Binding the edge of a β-strand beside a helix poses a mixed chemical problem: exposed backbone groups need hydrogen-bond partners, while nonpolar patches lie close to charged side chains. Such a site, on a RimJ/RimL-family protein N-acetyltransferase from Lentibacter algarum, was the target of an antibody Fv. All structures and effects on binding described here came from computational prediction, and none from a laboratory measurement.

Target sequence: MSAPLIPVIETERLRLRGPKVNDLAPLTAFFETEGSAFVGGPMSAGATQTAMLSTIGSWALYGYGLWHVAIRATDRFIGWVGLLPRADKPEPSFAGAIMTADQRQGYALEAGRAALSHLTGQMNRFAPVTYIDAKNVPSLRAASQLGFAQEAADEAEITLRYVGRAA

Starting heavy and light variable domains: VH: EVQLQQSGAELVKPGASVKLSCTASGFIFTKNNFHWVKQRPEQGLEWIGRIDLRKGKIRYDPKFQGKATITADTSSNSAYLQVSSLTSEDTAVYYCARDKDYLYVMAYWGQGTSVTVSS VL: DIQMTQTTSSLSASLGDRVTISCRASQDVLNWINWYQQKPDGTVKLLIYYASHLQSGVPSRFSGSGSGTDYSLTISNLEQEDVATYFCQQNFLTKVTFGGGTKLEIK

A model of the two together, with the target as the first chain:
Amino acid sequence: MSAPLIPVIETERLRLRGPKVNDLAPLTAFFETEGSAFVGGPMSAGATQTAMLSTIGSWALYGYGLWHVAIRATDRFIGWVGLLPRADKPEPSFAGAIMTADQRQGYALEAGRAALSHLTGQMNRFAPVTYIDAKNVPSLRAASQLGFAQEAADEAEITLRYVGRAA
Amino acid sequence: EVQLQQSGAELVKPGASVKLSCTASGFIFTKNNFHWVKQRPEQGLEWIGRIDLRKGKIRYDPKFQGKATITADTSSNSAYLQVSSLTSEDTAVYYCARDKDYLYVMAYWGQGTSVTVSS
Amino acid sequence: DIQMTQTTSSLSASLGDRVTISCRASQDVLNWINWYQQKPDGTVKLLIYYASHLQSGVPSRFSGSGSGTDYSLTISNLEQEDVATYFCQQNFLTKVTFGGGTKLEIK
Repeated sequence: MSAPLIPVIETERLRLRGPKVNDLAPLTAFFETEGSAFVGGPMSAGATQTAMLSTIGSWALYGYGLWHVAIRATDRFIGWVGLLPRADKPEPSFAGAIMTADQRQGYALEAGRAALSHLTGQMNRFAPVTYIDAKNVPSLRAASQLGFAQEAADEAEITLRYVGRAA
Repeated sequence: EVQLQQSGAELVKPGASVKLSCTASGFIFTKNNFHWVKQRPEQGLEWIGRIDLRKGKIRYDPKFQGKATITADTSSNSAYLQVSSLTSEDTAVYYCARDKDYLYVMAYWGQGTSVTVSS
Repeated sequence: DIQMTQTTSSLSASLGDRVTISCRASQDVLNWINWYQQKPDGTVKLLIYYASHLQSGVPSRFSGSGSGTDYSLTISNLEQEDVATYFCQQNFLTKVTFGGGTKLEIK
């Protein structure tokens, strides 16, 4: 059985790549904290492993998925970004997170811009959406900075559409 | 060409109701969101509410809840605003506007309908 | 509620001037702010959406900038047709409020 082809994207400081076994430990540590509340956590180590394995399955089944984000120089895992399949939604969700210790370094925007450029360019997914909890102000701010705009909202969840950054 | 044609000026008595129309052309009516905005004389703009025709949802600014009623009729490609229990505070120009590509951005505006409430 | 403040209610300028109109939000609105032009006859048009995106058909002399709580609309080469009242508007989390407007006149 061959591994699914997950494109590799490099930026100034980052590498977007498929999951690696060594990514599991820092990912598990993150999902054990309350910092993961808006991205499906906290959750068990077993659930975290299943989620990481499902990333590979997403690429194989749908031709899209999440990239793991690593520091380019060291290949150290710091987060994820990409399209998350959502059977409960009309469209897959653009999603991402950076590990707590690596936040506030501009990595979320750098990774997000690279992923969006690849999705809209190489993969012809011109207007991805994201679904963000209305109380998750940091993620709403990141989405705005990436070029997402409000498309729909209910009391708990905001749907945002990628419209690009201003020229 | 996107166009929103609003109904003509209204002169009405206090305590009555008025129903204003906004007729759409140049786009698919049922795939769009429409807003109503109030502007009293020499005043700024106030958002009344929005109807999302794709999802069948209507949302009001709380201060217009119970005062304003937004409806639509797909057979006539028209959105409506009904304002009830009219007082002098309701004397205003009322605008309809359509969102840009489902975004919450009022990209296209009607010409406005003047409503005068006088005793 | 998020309040939008345009402290300058009226502004006079000469043809060809660069004019800047300011708008302050009572909290961070995440660049989800739009600018509208209302002509003296009551006609309203969208100029700028999401702080800095130029609406189709709007002349390139209009631009928007800002972040956080502070936003601006700039007209780089004022023309007679730009006589209007300019409103900022935010729609953070689907609440919609407008600034009080800035009336622009030609000297």

Residues are numbered sequentially along each chain, without an antibody numbering scheme. The starting Fv served as the first working design.

Round 1 combined heavy L103M with light L30N and F92L. Heavy L103 had packed against target A149, E151 and V163; light L30 lay on target L140 and R141, its backbone bonded to S144; light F92 only grazed target Q150. The mutations were expected to weaken the complex greatly. No reliable pose emerged, although putting a polar amide on the helix's nonpolar patch was one plausible cost.

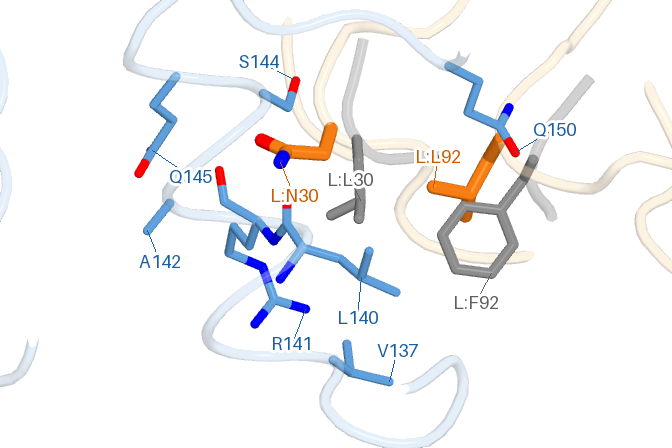
Light L30N and F92L laid onto the earlier pose near target L140, R141 and Q150, with old side chains gray, new ones orange and target residues blue. Only one of the repeated predictions is pictured each time, with dashes for its possible hydrogen bonds; the text goes by what most predictions agree on, which may be fewer bonds.

Round 2 introduced heavy Y102H and L103D with light H53V. Both heavy residues had touched target E151, while light H53 hydrogen-bonded to the backbone of target G164 and A166. In their presence, predicted binding appeared diminished. The pose was uncertain, but aspartate could have repelled E151, and valine has no side-chain hydrogen-bonding group.

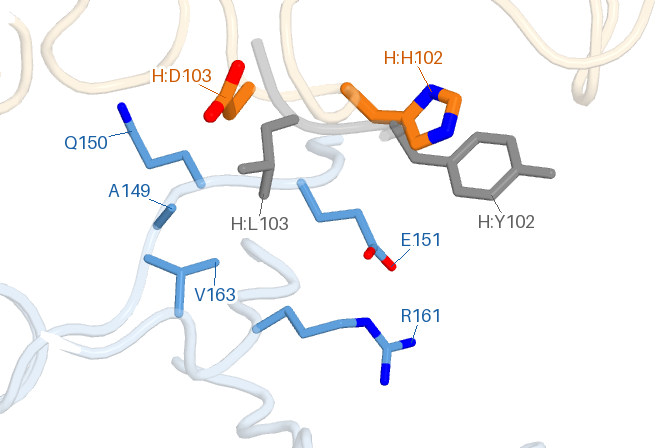
Heavy L103D and Y102H near target A149, E151 and V163.

Round 3 tested light H53Q alone, replacing a ring that packed on target R165 and A166 as well as bonding to the backbone. The variant's computed affinity came out far behind the working design's, and the Fv could not be placed with confidence. Because glutamine can also form hydrogen bonds, histidine's flat shape or bonding geometry probably mattered.

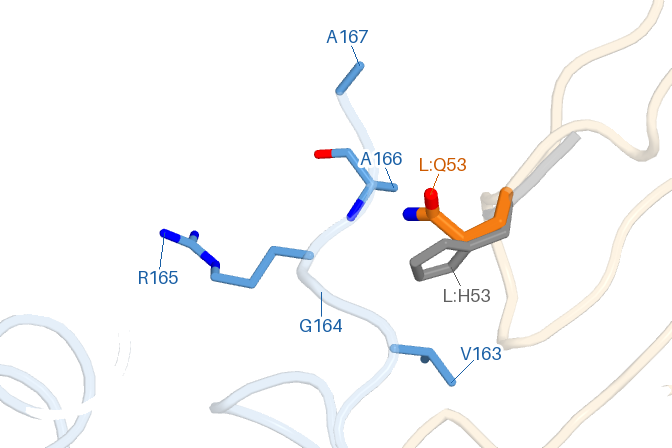
Light H53Q laid onto the earlier pose beside target G164, R165 and A166.

Round 4 brought together heavy K55F, heavy Y104F and light F92L. Heavy K55 and light F92 had brushed target A152 and Q150, respectively. Heavy Y104, in CDR-H3, made a backbone-to-backbone hydrogen bond with target Q150 and packed along Q150 to A152. We would expect this variant to bind much more weakly than the working design. Its pose was unresolved, and the original contacts offered no clear explanation.

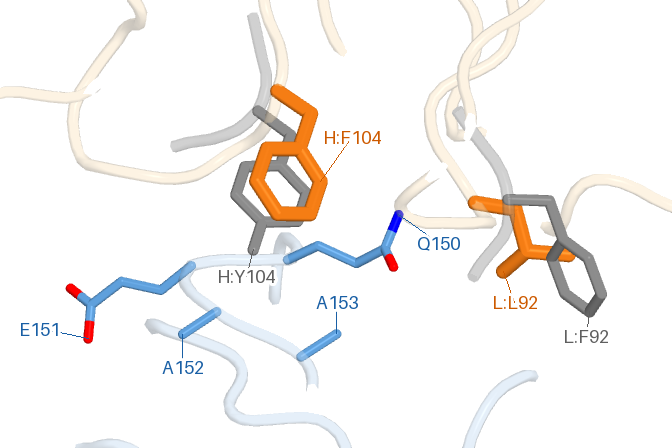
Heavy Y104F and light F92L laid onto the earlier pose near target Q150 to A153.

Round 5 replaced the same strand-bound tyrosine through heavy Y104Q, adding light S52I and F92M at positions that skimmed target A166 and Q150. The predicted effect was to reduce binding sharply. With no dependable pose, lost aromatic packing could not be separated from the peripheral changes.

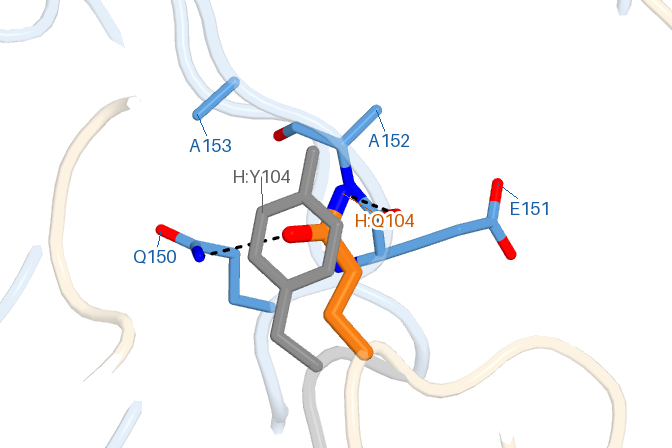
Heavy Y104Q beside target Q150, E151 and A152.

Round 6 comprised heavy R59Y, heavy L103R and light S52D. Heavy R59 had hydrogen-bonded to the backbone of target A153, heavy L103 covered target A149 and V163, and light S52 lay at the margin. This set was expected to weaken the complex substantially, and its placement was uncertain. An arginine at heavy 103 may have suited the nonpolar patch poorly, despite target E151 nearby.

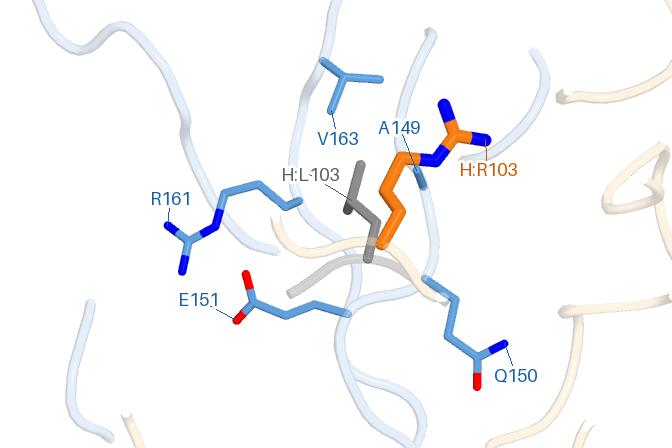
Heavy L103R near target A149, E151, R161 and V163.

Round 7 made the single mutation light L30E, at the CDR-L1 leucine resting on target L140 and R141. With glutamate present, modelled binding appeared greatly diminished, and no credible pose was obtained. Pairing with R141 might have seemed attractive, but this result and the earlier asparagine variant suggested that the helix needed nonpolar cover here.

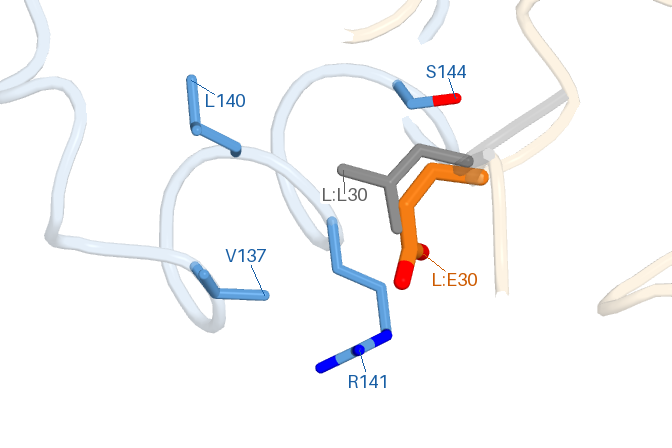
Light L30E laid onto the earlier pose beside target L140, R141 and S144.

Round 8 tested heavy Y102T, where tyrosine had packed on target E151. Predicted affinity came out ahead, and the variant became the working design. Threonine kept the packing and added a hydrogen bond to E151, perhaps because its shorter side chain placed a hydroxyl more suitably. Heavy L103 gained contact with target R161, while light H53 gained target V163 and lost its bond to A166.

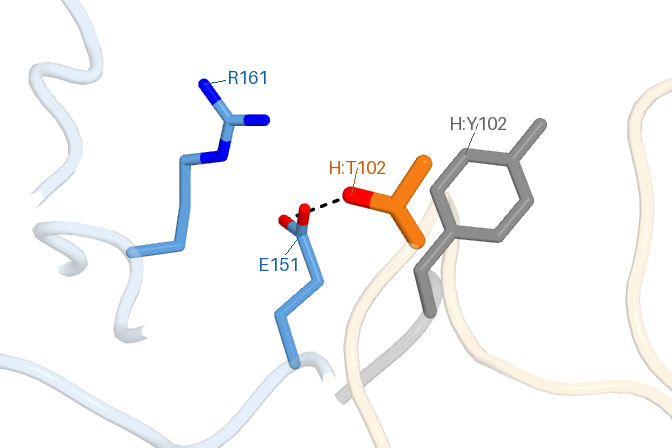
Heavy Y102T with target E151 and R161.

Round 9 combined heavy L103K with light Y50W and L93I. Heavy L103 now lay on target R161 and V163. Light Y50 hydrogen-bonded to target S144 and the F148 backbone amid extensive packing, and light L93 touched target I158 while its backbone bonded to Q150. We would expect far weaker binding than the working design's. No pose was trustworthy; loss of the tyrosine hydroxyl and a lysine near R161 were both possible causes.

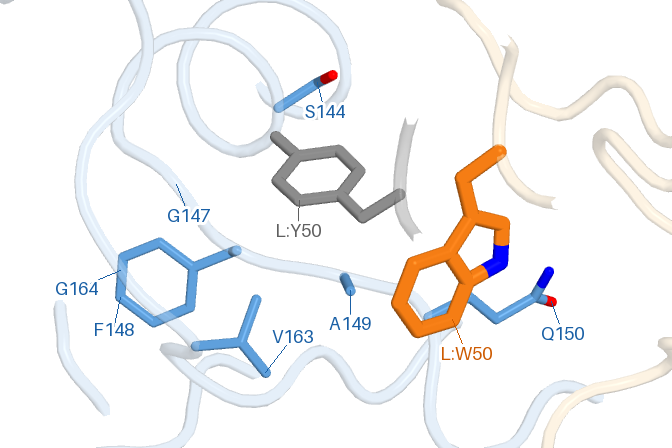
Light Y50W near target S144, F148, A149 and V163.

Round 10 introduced heavy K100G and Y104S with light L93K. Heavy K100 had no persistent target contact, heavy Y104 packed on and bonded to target Q150, and light L93 lay against target I158. The computed effect was to improve binding greatly, and all three were carried forward. Serine preserved the backbone bond. Lysine retained leucine's contacts and also bonded to the backbone of target A134, consistent with a long aliphatic stem ending in a donor. Heavy R59 gained a salt bridge to target E155 and light T94 reached target D154, while heavy T102 lost E151. No single mutation could be credited.

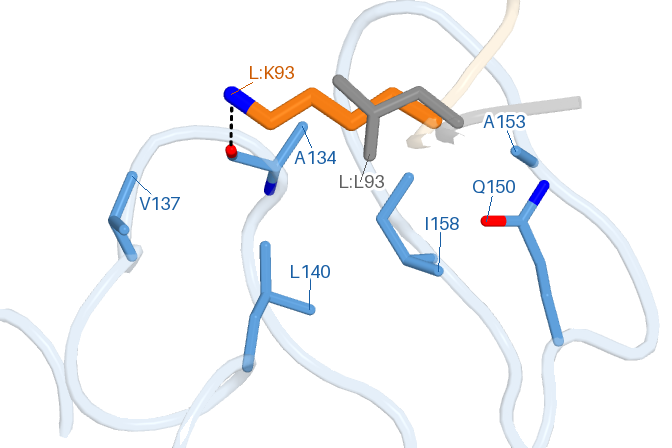
Light L93K with target A134, Q150 and I158.

Round 11 comprised heavy S104N, light W32H and light T94N. Heavy S104 had bonded to target Q150, and light T94 packed on target A153 and D154. Light W32 covered target L140, S144 and L160 and bonded to the F148 backbone. These mutations were expected to weaken the complex severely. The pose was indeterminate, though a small, polar imidazole might have filled the space between helix and strand poorly.

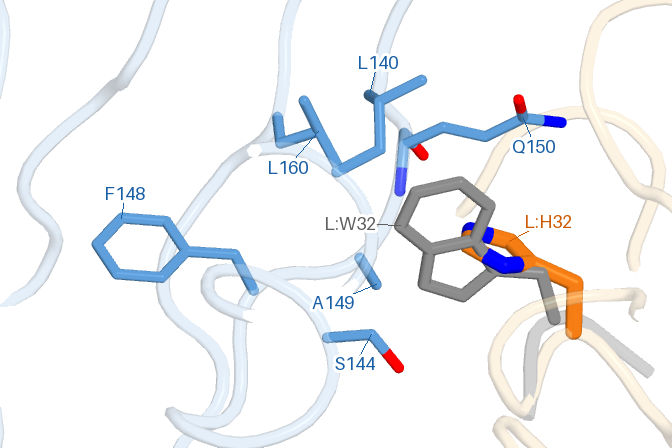
Light W32H near target L140, S144, F148 and L160.

Round 12 made light D28N, W32Y and Y50D. Light D28 had formed a salt bridge with target R141, and both aromatic residues bonded to the target F148 backbone. In their presence, predicted binding appeared much diminished, with no settled pose. Removing a charge pair and trading the broad ring at light 50 for a carboxylate near backbone carbonyls could each have contributed.

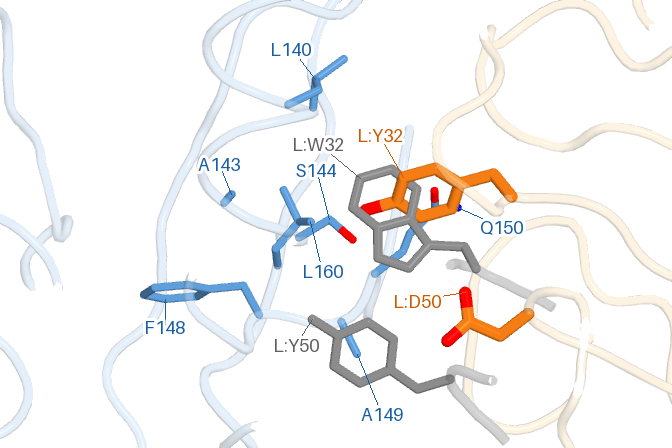
Light W32Y and Y50D near target S144, F148, A149 and L160.

Round 13 combined heavy K57F and L103K with light K93I. Heavy K57 had grazed target D154, heavy L103 packed on target A149, R161 and V163, and light K93 reached target A134, Q150 and I158. Modelled affinity came out far behind, and the pose was unreliable. Isoleucine could not have supplied the lysine's side-chain hydrogen bond, and a charge again replaced the heavy-chain leucine.

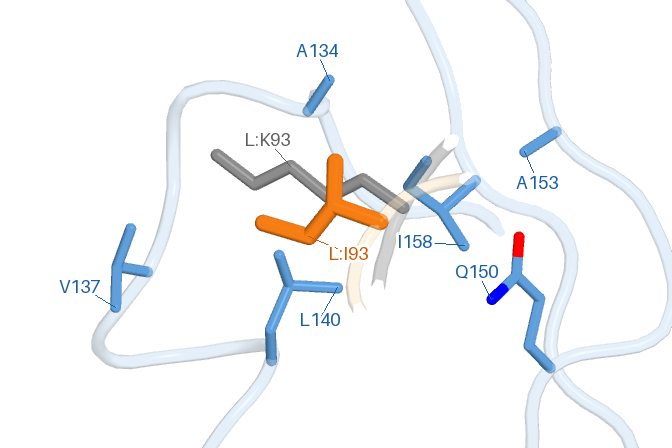
Light K93I near target A134, Q150 and I158.

Round 14 introduced heavy T30S with light N31A and W32Y. Heavy T30 made no lasting contact, light N31 brushed target S144, and light W32 sat between helix and strand. We would expect stronger binding, and this variant became the working design. Tyrosine kept the bond to target F148 and the packing on S144 and L160, exchanging L140 for A149, while light F92 took up target L140. The gain could not be assigned to one mutation, but tyrosine's fit suggested that D28N or Y50D had driven the loss in round 12.

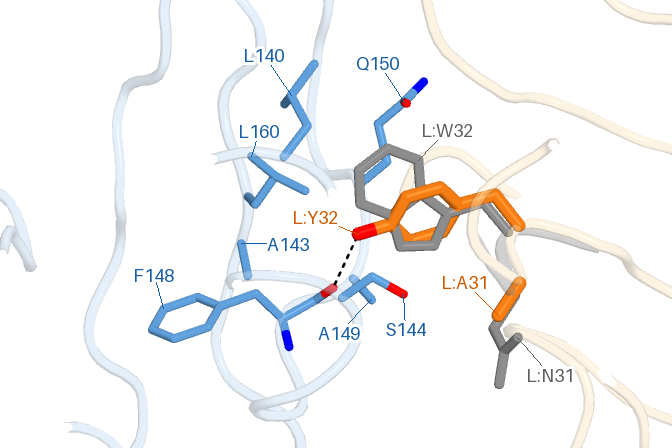
Light W32Y and N31A near target S144, F148, A149 and L160.

Round 15 tested heavy R59K with light Y32F and S52T. Heavy R59 had paired with target E155, light Y32 bonded to the target F148 backbone, and light S52 skimmed target A166. The predicted effect was to reduce binding. Lysine retained the salt bridge, and light T94 gained a bond to E155. Phenylalanine still packed but lost the F148 bond, making the missing hydroxyl the likeliest cause, although it was not tested alone.

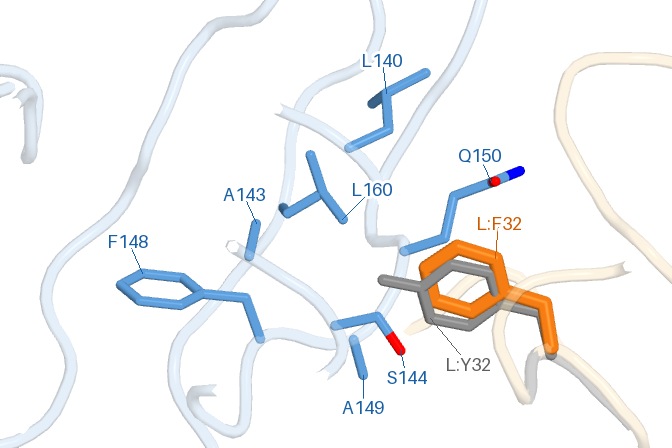
Light Y32F near target S144, F148, Q150 and L160.

Round 16 made heavy S104A, at a serine then contacting target Q150 through its backbone. The mutation was expected to leave the complex essentially unchanged, and serine was kept. The backbone bond persisted, suggesting that the hydroxyl contributed little.

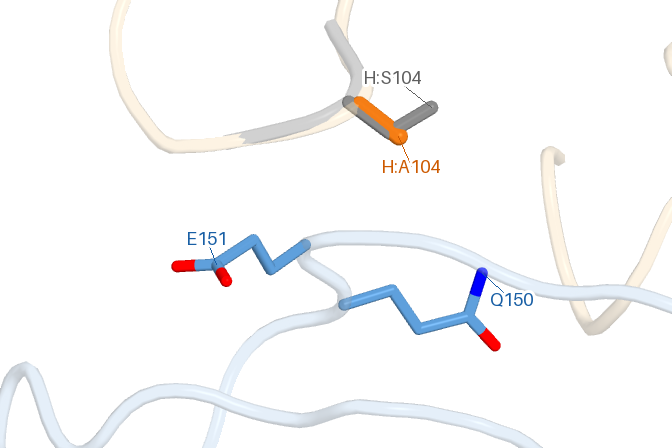
Heavy S104A beside target Q150 and E151.

The best design overall came from round 14 and carried heavy T30S, K100G, Y102T and Y104S with light N31A, W32Y and L93K. It had a confidently modelled interface and was predicted to bind far better than the starting Fv.

Final sequences: VH: EVQLQQSGAELVKPGASVKLSCTASGFIFSKNNFHWVKQRPEQGLEWIGRIDLRKGKIRYDPKFQGKATITADTSSNSAYLQVSSLTSEDTAVYYCARDGDTLSVMAYWGQGTSVTVSS VL: DIQMTQTTSSLSASLGDRVTISCRASQDVLAYINWYQQKPDGTVKLLIYYASHLQSGVPSRFSGSGSGTDYSLTISNLEQEDVATYFCQQNFKTKVTFGGGTKLEIK

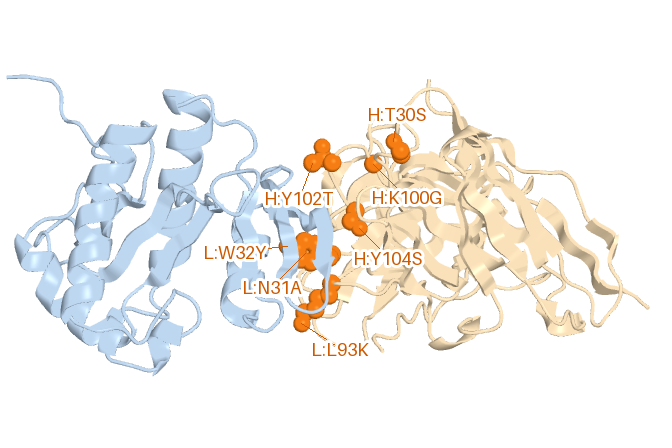
The final complex, with the target pale blue, the binder pale orange and side chains differing from the start as orange spheres.

The predictions favored a binder that held target Q150 through the backbones of heavy 104, light 91 and light 93, with serine or alanine sufficing at heavy 104 and a small threonine at heavy 102. They favored tyrosines at light 32 and 50, which both packed and bonded to the target F148 backbone, and histidine at light 53 against the target's C-terminal loop. Leucines suited light 30, over target L140, and heavy 103, over target A149 and V163, although the latter was only ever changed alongside other positions. Around the rim, light D28 paired with target R141, heavy R59 with target E155, and light K93 reached the target A134 backbone. The clearest changes to avoid were glutamate at light 30 and glutamine at light 53; combined mutations also argued, less directly, against charge at heavy 103 and against removing the hydrogen-bond donor at light 32.